# Editing a minibinder against an Alcaligenaceae helix-turn-helix protein

The target is a helix-turn-helix protein from Alcaligenaceae.

Target sequence: MREPFDFSGLRAKQEWLILYMGWRPGQKYPDGSPWPQPSKPTVRKLIERGLMEAVEVKQNSGRFLLTVTEYRVPLHVHAAFCLTCGPDEDGATHA

Starting binder: MFRRYFRQYRNGQLSLDQLVALLQREARRFQRRVRRDGSLSRREKRRGERDFFIASQTLEALRKEPGPSLELAEMVVRVAVRDFQ

Structure prediction before any mutation:
């Protein structure tokens, strides 16, 4: 959909996901610290608004086929967020 | 001028890969400027590093985008160059 995106009422962790265009297992923040998997409530709001997608990726780990979830924010959503809302300097700080 | 690079891309004088490579080089120049500037506060240095990271990530995403529209490419360039200079 090419409708205007709704960035209102997002929490800092949700804005981080848009700013960094998603999340995948093993991802780290820019300072090198681990970025834990976002909670389901965090992710659900973004997906319901069409701002983010959940993608299941199968990985062959030798003896097992693993299913991992990645979250991906489309480039257009990311760019629109950066141009209209601007990245908050402290909004990317994690706990 | 960064608008000049985008105009050259729109006019077919630069490929998408060439546009991205030029802007990535400018982003690295910006990062070096931030790192060398002893007058910047700790907060200003952190902001500069974050801006470099966002520019790098956004430009790499554009390079990987299959068939980006001119509108999308312009938005990405504007995001990437917001804090250069």
């Amino acid at each position: 959909m090419r409708e205007p995106f709704d960035f209102s009422g997002l929490r800092a962790k949700q804005e981080w996901l848009i700013l960094y265009m998603g999340w995948r297992p093993g991802q780290k923040y820019p300072d090198g610290s681990p970025w834990p998997q976002p909670s389901k409530p965090t992710v659900r709001k973004l997906i319901e608004r069409g701002l983010m997608e959940a993608v299941e990726v199968k990985q062959n780990s030798g003896r097992f086929l693993l299913t991992v979830t990645e979250y991906r924010v489309p480039l257009h959503v990311h760019a629109a967020f950066c141009l209209t809302c601007g990245p908050d300097e402290d909004g990317a700080t994690h706990a | 001028m960064f608008r000049r690079y985008f105009r050259q891309y729109r006019n077919g004088q630069l490929s998408l890969d060439q546009l991205v490579a030029l802007l990535q080089r400018e982003a690295r120049r910006f990062q070096r400027r931030v790192r060398r500037d002893g007058s910047l506060s700790r907060r200003e240095k952190r902001r500069g590093e974050r801006d470099f990271f966002i520019a790098s990530q956004t430009l790499e995403a554009l390079r990987k985008e299959p068939g980006p529209s001119l509108e999308l490419a312009e938005m990405v360039v504007r995001v990437a160059v917001r804090d250069f200079q």

All structures here are modelled, and every effect on binding is a prediction rather than a measurement.

## Step 1: Arg43Trp + Arg82Lys

Binder Arg43 rests against target Glu89, while binder Arg82 hydrogen-bonds to the target's Cys82 backbone and touches its Pro87. The variant is predicted to bind about as tightly as the starting design, which remains the running best. Trp43 finds no lasting partner and Lys82 only grazes the target, so the original contacts seem dispensable, at least with the charge at 82 retained.

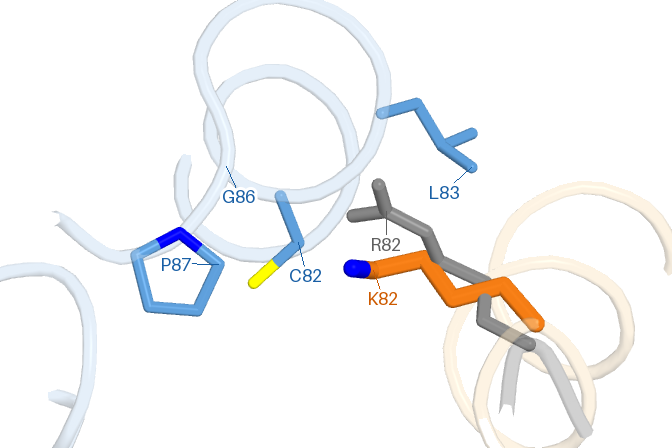
Arg82Lys beside target Cys82 and Pro87, with the old side chain gray, the new one orange and target residues blue. The close-ups each come from a single predicted structure, whose polar contacts are dashed; only those that persist from model to model count as bonds in the text.

## Step 2: Ala61Leu + Arg82Met

Binder Ala61 sits against target Met21 and Leu75, and binder Arg82 bonds to the target backbone. These edits are predicted to make a far poorer binder, with no reliable placement on the target. Leucine may crowd a snug site, or the lost charge may matter.

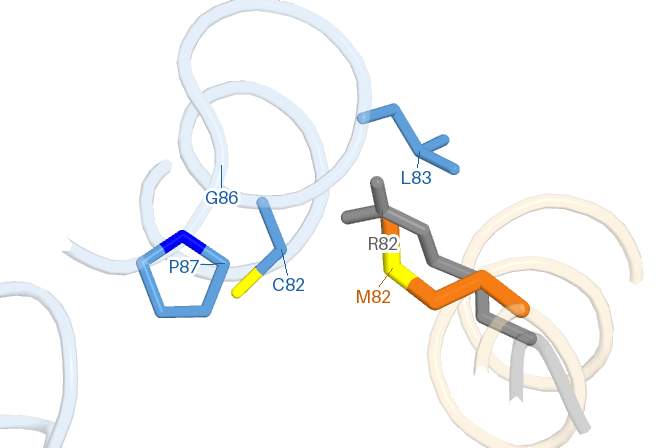
Arg82Met near target Cys82, Leu83 and Pro87.

## Step 3: Gln57Glu + Glu71Asp

Binder Gln57 brushes target Tyr20 and Met21, and binder Glu71 forms a salt bridge with target Arg2. Of the two designs, the running best is the better predicted binder by far. The variant's position is uncertain. A charge beside those largely nonpolar residues could be costly, and aspartate may not reach Arg2.

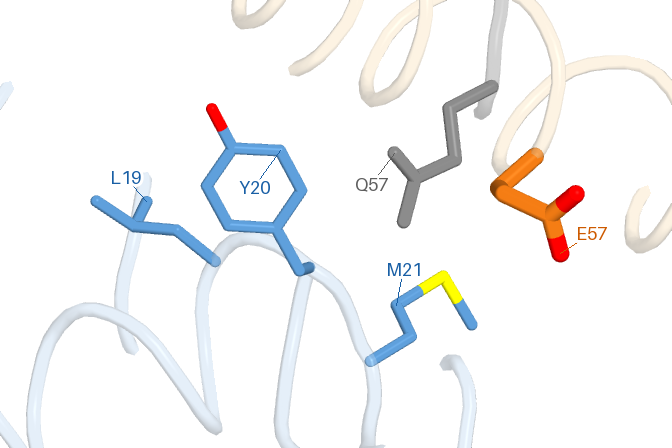
Gln57Glu beside target Leu19, Tyr20 and Met21.

## Step 4: Ala80Leu + Phe84Met

Neither of these binder residues, both in helix 4, touches the target consistently. The predicted outcome is a gain of affinity, and the variant becomes the running best. The new side chains also stay off the target, so contacts do not explain the gain; packing within the binder might.

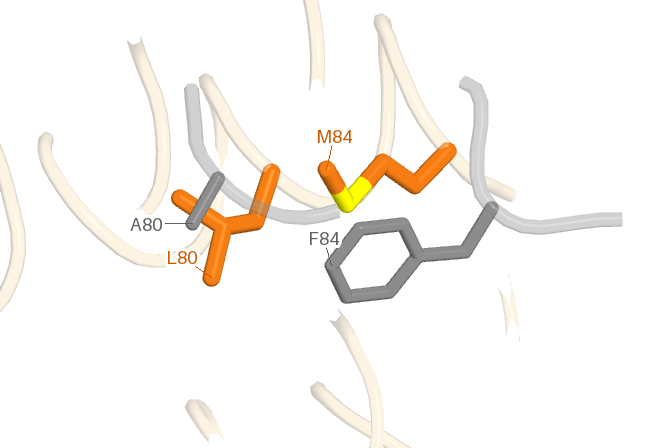
Ala80Leu + Phe84Met, with no target residue close enough to draw.

## Step 5: Ile54Arg + Thr58Arg

In binder helix 3, Ile54 lies against target Leu19 and Pro87, and Thr58 hydrogen-bonds to target His78. The variant shows greatly improved predicted binding, and both edits are carried forward. Arg54 lies along target Leu19 and Tyr20 and hydrogen-bonds to the tyrosine, while Arg58 preserves the His78 bond. Arginine probably suits this surface because its long stem can pack while its tip donates hydrogen bonds, though the two edits share the credit.

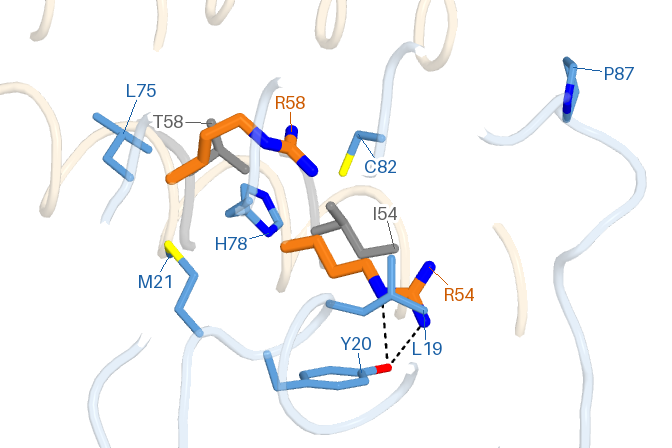
Ile54Arg + Thr58Arg with target Leu19, Tyr20 and His78.

## Step 6: Leu72Ala + Arg82Glu

Binder Leu72 covers target Leu75 and His76, and binder Arg82 meets target Cys82 and Pro87. After these edits the binder likely binds much more loosely, and the model cannot dock it with confidence. Alanine gives up hydrophobic surface, and glutamate cannot donate a hydrogen bond to a backbone carbonyl; either could be responsible.

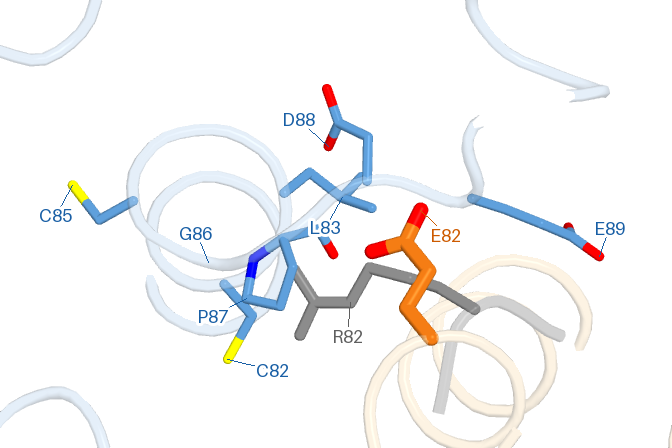
Arg82Glu near target Cys82, Pro87, Asp88 and Glu89.

## Step 7: Arg54Gln + Leu62Gln

Binder Arg54 engages target Leu19 and Tyr20, and binder Leu62 leans on target Leu75. The resulting design is a far looser predicted binder than the running best. No dependable complex emerges, perhaps because glutamine is too short at 54 and too polar at 62.

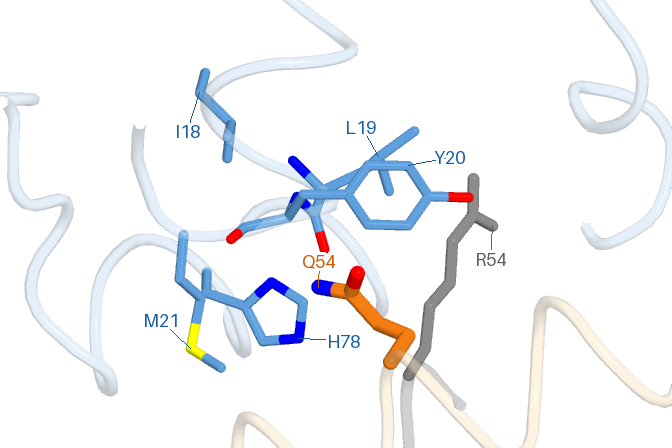
Arg54Gln, overlaid on the earlier design's pose, near target Leu19 and Tyr20.

## Step 8: Arg54Lys + Glu65Asp

Binder Arg54 hydrogen-bonds to target Tyr20, while Glu65, in a binder loop, only skims target Leu75. Against the running best, the pair is predicted to leave a much poorer binder, without a settled binding mode. Charge alone may be insufficient at 54, but the shortened loop residue could also be the cause.

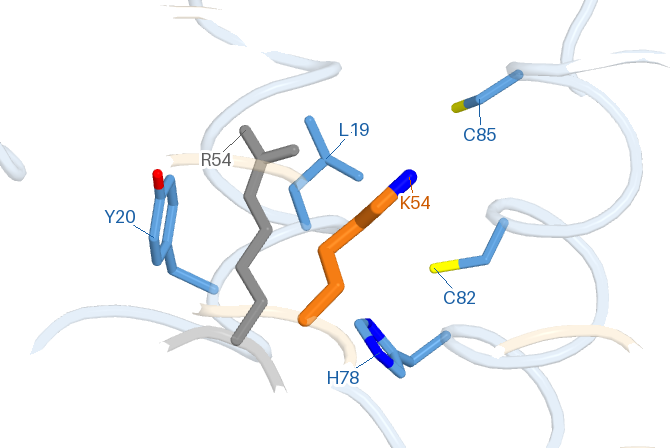
Arg54Lys near target Leu19, Tyr20 and His78.

## Step 9: Arg47Tyr + Arg54Ala

Binder Arg47 touches target Asp90, and binder Arg54 lies across target Leu19 and Tyr20. The better predicted binder of the two is the running best. Tyr47 contacts target Asp88 instead, and Ala54 keeps both neighbours but not the hydrogen bond. Binder Arg50 also loses a salt bridge to target Asp90, so weaker polar pairing is a plausible cause.

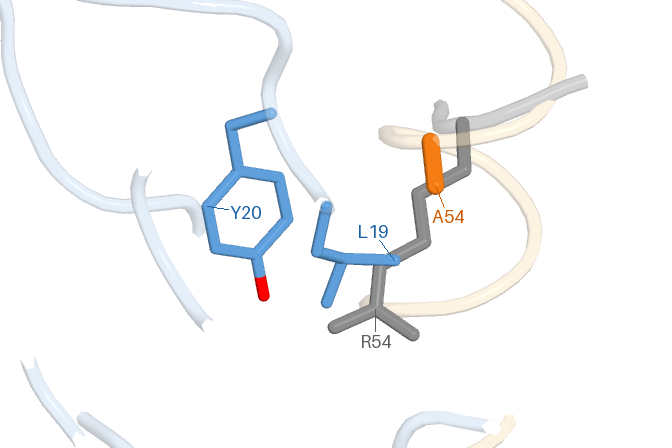
Arg54Ala beside target Leu19 and Tyr20.

## Step 10: Arg54Gln + Val79Thr

Binder Arg54 packs against target Leu19 and Tyr20, and binder Val79 against target Cys82 and Leu83. The prediction is a loss of affinity. Gln54 bonds to the target's Leu19 backbone but gives up Tyr20, while Thr79 meets target Ala79 and Leu83. The lost aromatic contact or the hydroxyl on a nonpolar patch may be to blame. The loss is milder than in step 7, which suggests Leu62Gln did harm there.

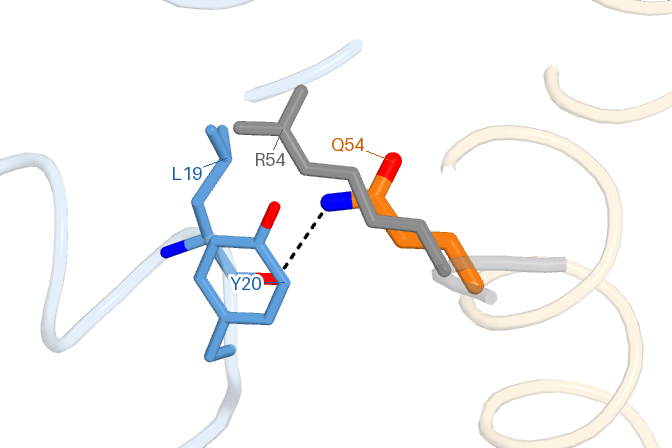
Arg54Gln next to target Leu19 and Tyr20.

## Step 11: Leu72Ala + Arg82Asn

Binder Leu72 contacts target Leu75 and His76, and binder Arg82 bonds to the target's Cys82 backbone. The variant shows sharply reduced binding in the model. Ala72 hardly reaches target Leu75, and Asn82 merely brushes target Cys82 and Leu83. Shorter side chains seem to loosen helix 4 at both sites.

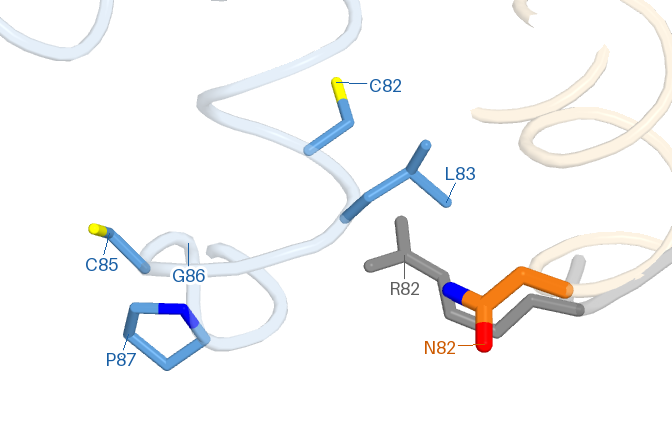
Arg82Asn near target Cys82, Leu83 and Pro87.

## Step 12: Leu62Arg + Val79Ser

Binder Leu62 and Val79 make nonpolar contacts, the first with target Leu75 and the second with target Cys82 and Leu83. With these edits, binding is expected to be far looser, and the binder's placement becomes doubtful. As in steps 7 and 10, polar groups appear ill suited to this greasy face of the target.

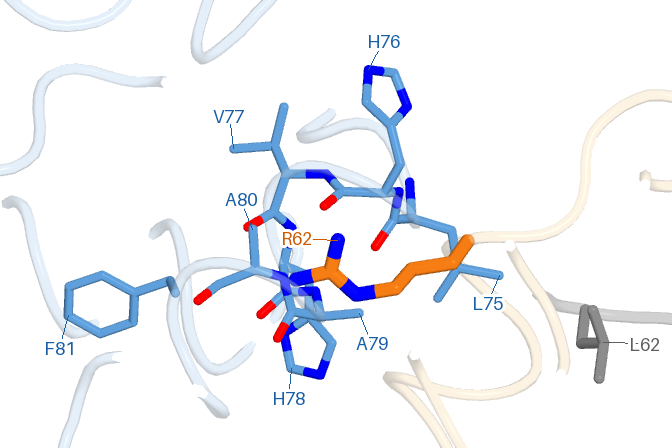
Leu62Arg, superposed on the earlier design's pose, near target Leu75, His78 and Ala79.

## Step 13: Met75Val + Arg78Met

Binder Met75 spans target Ala79, Ala80 and Leu83, and binder Arg78 also touches that leucine. This pair yields a much looser predicted binder than the running best, with no trustworthy docked structure. Valine is short, branched and less favourable in a helix, which may matter, but its effect cannot be separated from the change at 78.

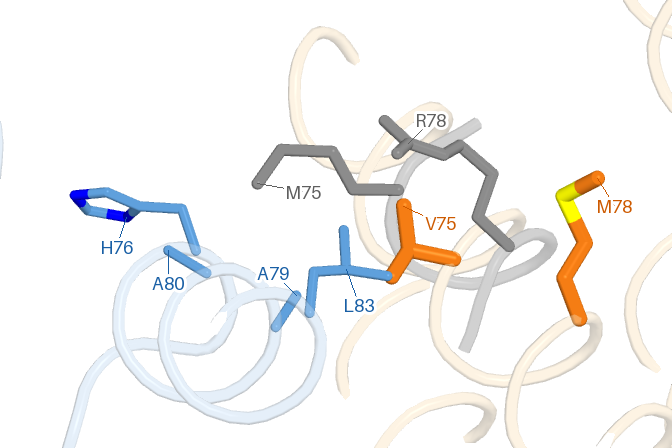
Met75Val + Arg78Met, placed on the earlier design's pose, near target Ala79, Ala80 and Leu83.

## Step 14: Asp51Tyr + Met75Gln

Binder Asp51 has no regular partner on the target, and binder Met75 lies over target Ala79, Ala80 and Leu83. The edits are predicted to make a better binder, which becomes the running best. Tyr51 packs against target Asp88 and hydrogen-bonds to its backbone, while Gln75 retains only target Leu83. Binder Arg50 trades its salt bridge with target Asp90 for contact with Pro30 and a bond to the Glu89 backbone. Replacing a negative charge near this acidic loop plausibly helps, though neither edit is tested alone.

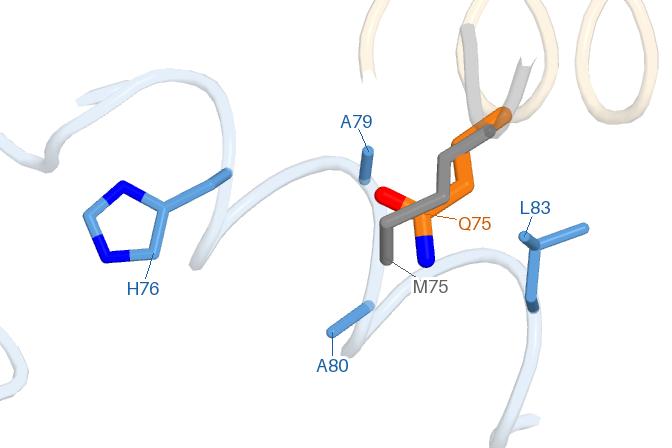
Met75Gln beside target Ala79, Ala80 and Leu83.

## Step 15: Gln57Val + Glu65Asp

Binder Gln57 now hydrogen-bonds to the target's Tyr20 backbone, and binder Glu65 just reaches target Leu75. Of the two designs, the running best is expected to bind far better. The variant has no convincing bound position. Valine cannot make that side-chain bond, but Glu65Asp also accompanied the large loss in step 8, so both edits are suspect.

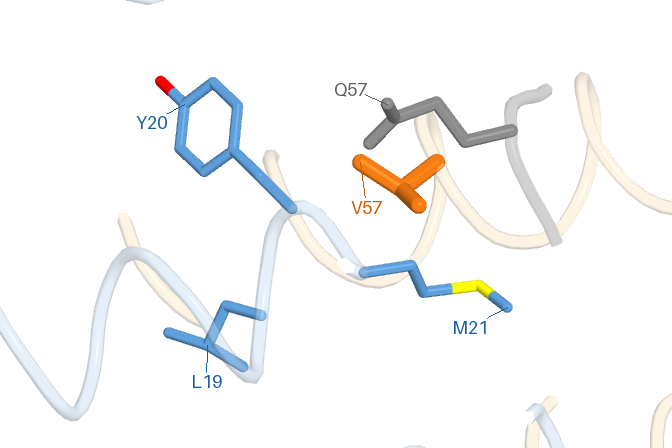
Gln57Val near target Leu19, Tyr20 and Met21.

## Step 16: Arg43Trp + Arg78Gln

Binder Arg43 touches target Asp90, and binder Arg78 touches target Leu83. The predicted outcome is essentially no change in affinity, so the running best stands. Trp43 spreads over target Asp88, Glu89 and Asp90, but Gln78 scarcely meets Leu83, and binder Arg47 and Arg50 lose polar links to the target loop. Gains and losses may cancel.

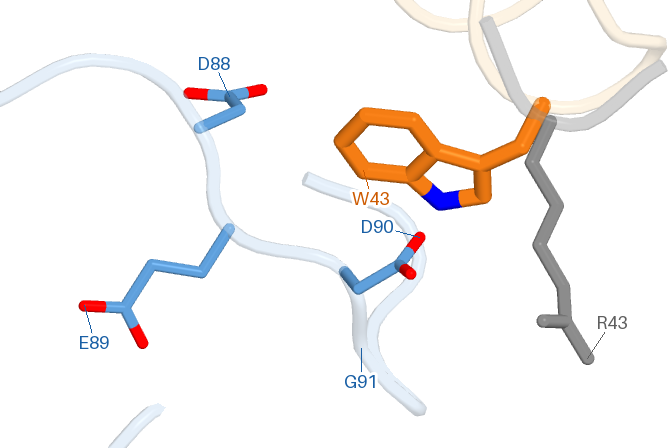
Arg43Trp along target Asp88, Glu89 and Asp90.

## Step 17: Glu44Phe + Phe53Val

Binder Glu44 sits near the like charge of target Asp90, and binder Phe53 rests on target Tyr20. The variant shows much weaker predicted binding. Neither new residue holds on to the target, the binder shifts, and several links to the acidic loop disappear. Losing the aromatic contact probably outweighs any relief of repulsion.

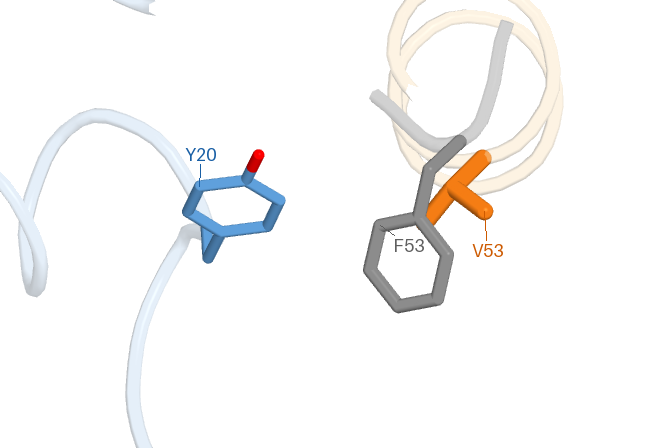
Phe53Val near target Tyr20.

## Step 18: Phe53Trp + Arg58Phe

Binder Phe53 contacts target Tyr20, and binder Arg58 hydrogen-bonds to target His78. After these edits the binder likely binds far more loosely, and its orientation is unresolved. Tryptophan may be too bulky, and phenylalanine cannot supply the hydrogen bond that both threonine and arginine make at 58.

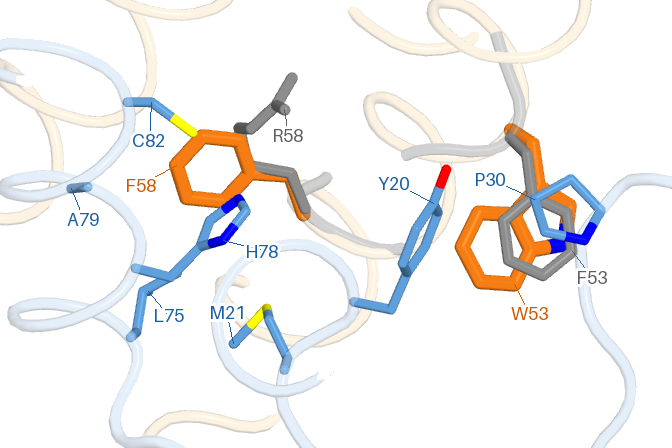
Arg58Phe + Phe53Trp near target Tyr20, Pro30 and His78.

## Step 19: Arg50His + Arg58Lys

Binder Arg50 touches target Pro30, pairs with Asp88 and bonds to the backbone of Glu89 and Ala92; binder Arg58 holds target His78. The resulting design is a far looser predicted binder than the running best. Lys58 keeps the His78 bond, but His50 only packs against target Pro30 and Asp90, and binder Tyr51 and Arg54 lose their polar links to target Asp88. Disruption of this network is the likelier explanation, although lysine may contribute.

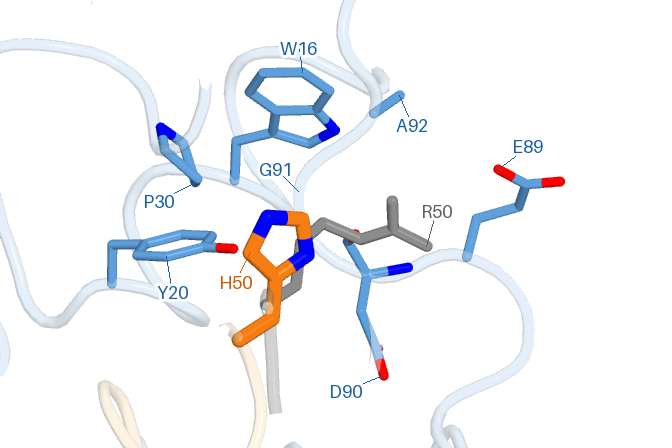
Arg50His near target Pro30, Glu89, Asp90 and Ala92.

## The final design

The best design overall comes from step 14 and carries Asp51Tyr + Ile54Arg + Thr58Arg + Met75Gln + Ala80Leu + Phe84Met. It is predicted to bind far better than the starting binder, with a confidently modelled interface.

Final binder: MFRRYFRQYRNGQLSLDQLVALLQREARRFQRRVRRDGSLSRREKRRGERYFFRASQRLEALRKEPGPSLELAEQVVRVLVRDMQ

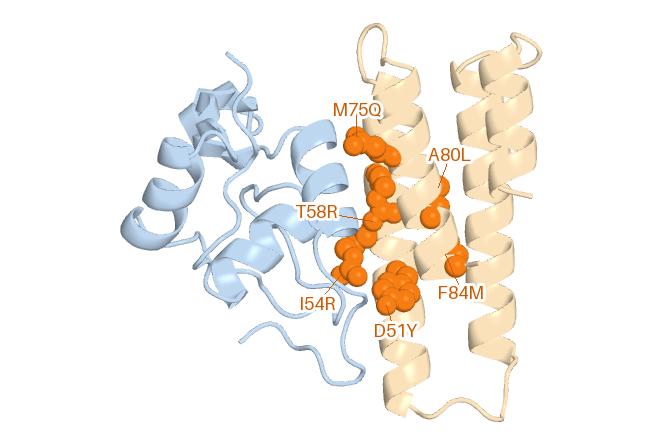
The final complex, with the target pale blue, the binder pale orange and side chains that differ from the start shown as orange spheres.

## What this target wants

Because the edits come in pairs, preferences at single positions are inferences. At the target's acidic loop, Asp88 to Asp90, the predictions favor arginines at binder positions 47, 50 and 54, with tyrosine rather than aspartate at 51. Binder Arg54 also links this loop to target Leu19 and Tyr20, and every variant replacing it fares worse. Around target Tyr20 and His78, the favored binder residues are Phe53, a neutral hydrogen-bonding Gln57 and Arg58.

Along the target helix from Leu75 to Leu83, the predictions favor nonpolar binder residues: a small Ala61, leucines at 62 and 72, and Val79, with a positive side chain at 82 near the target backbone. Binder position 43 is tolerant, glutamine is accepted at 75 and 78, and Leu80 with Met84 appears to help without touching the target.

The predictions argue against polar residues at binder positions 62 and 79, trimming Leu72, resizing Phe53, removing the charge at 82 and replacing the arginines at 50 and 54, even with histidine or lysine. Shortening binder Glu65 also warrants caution, despite its slight contact with the target.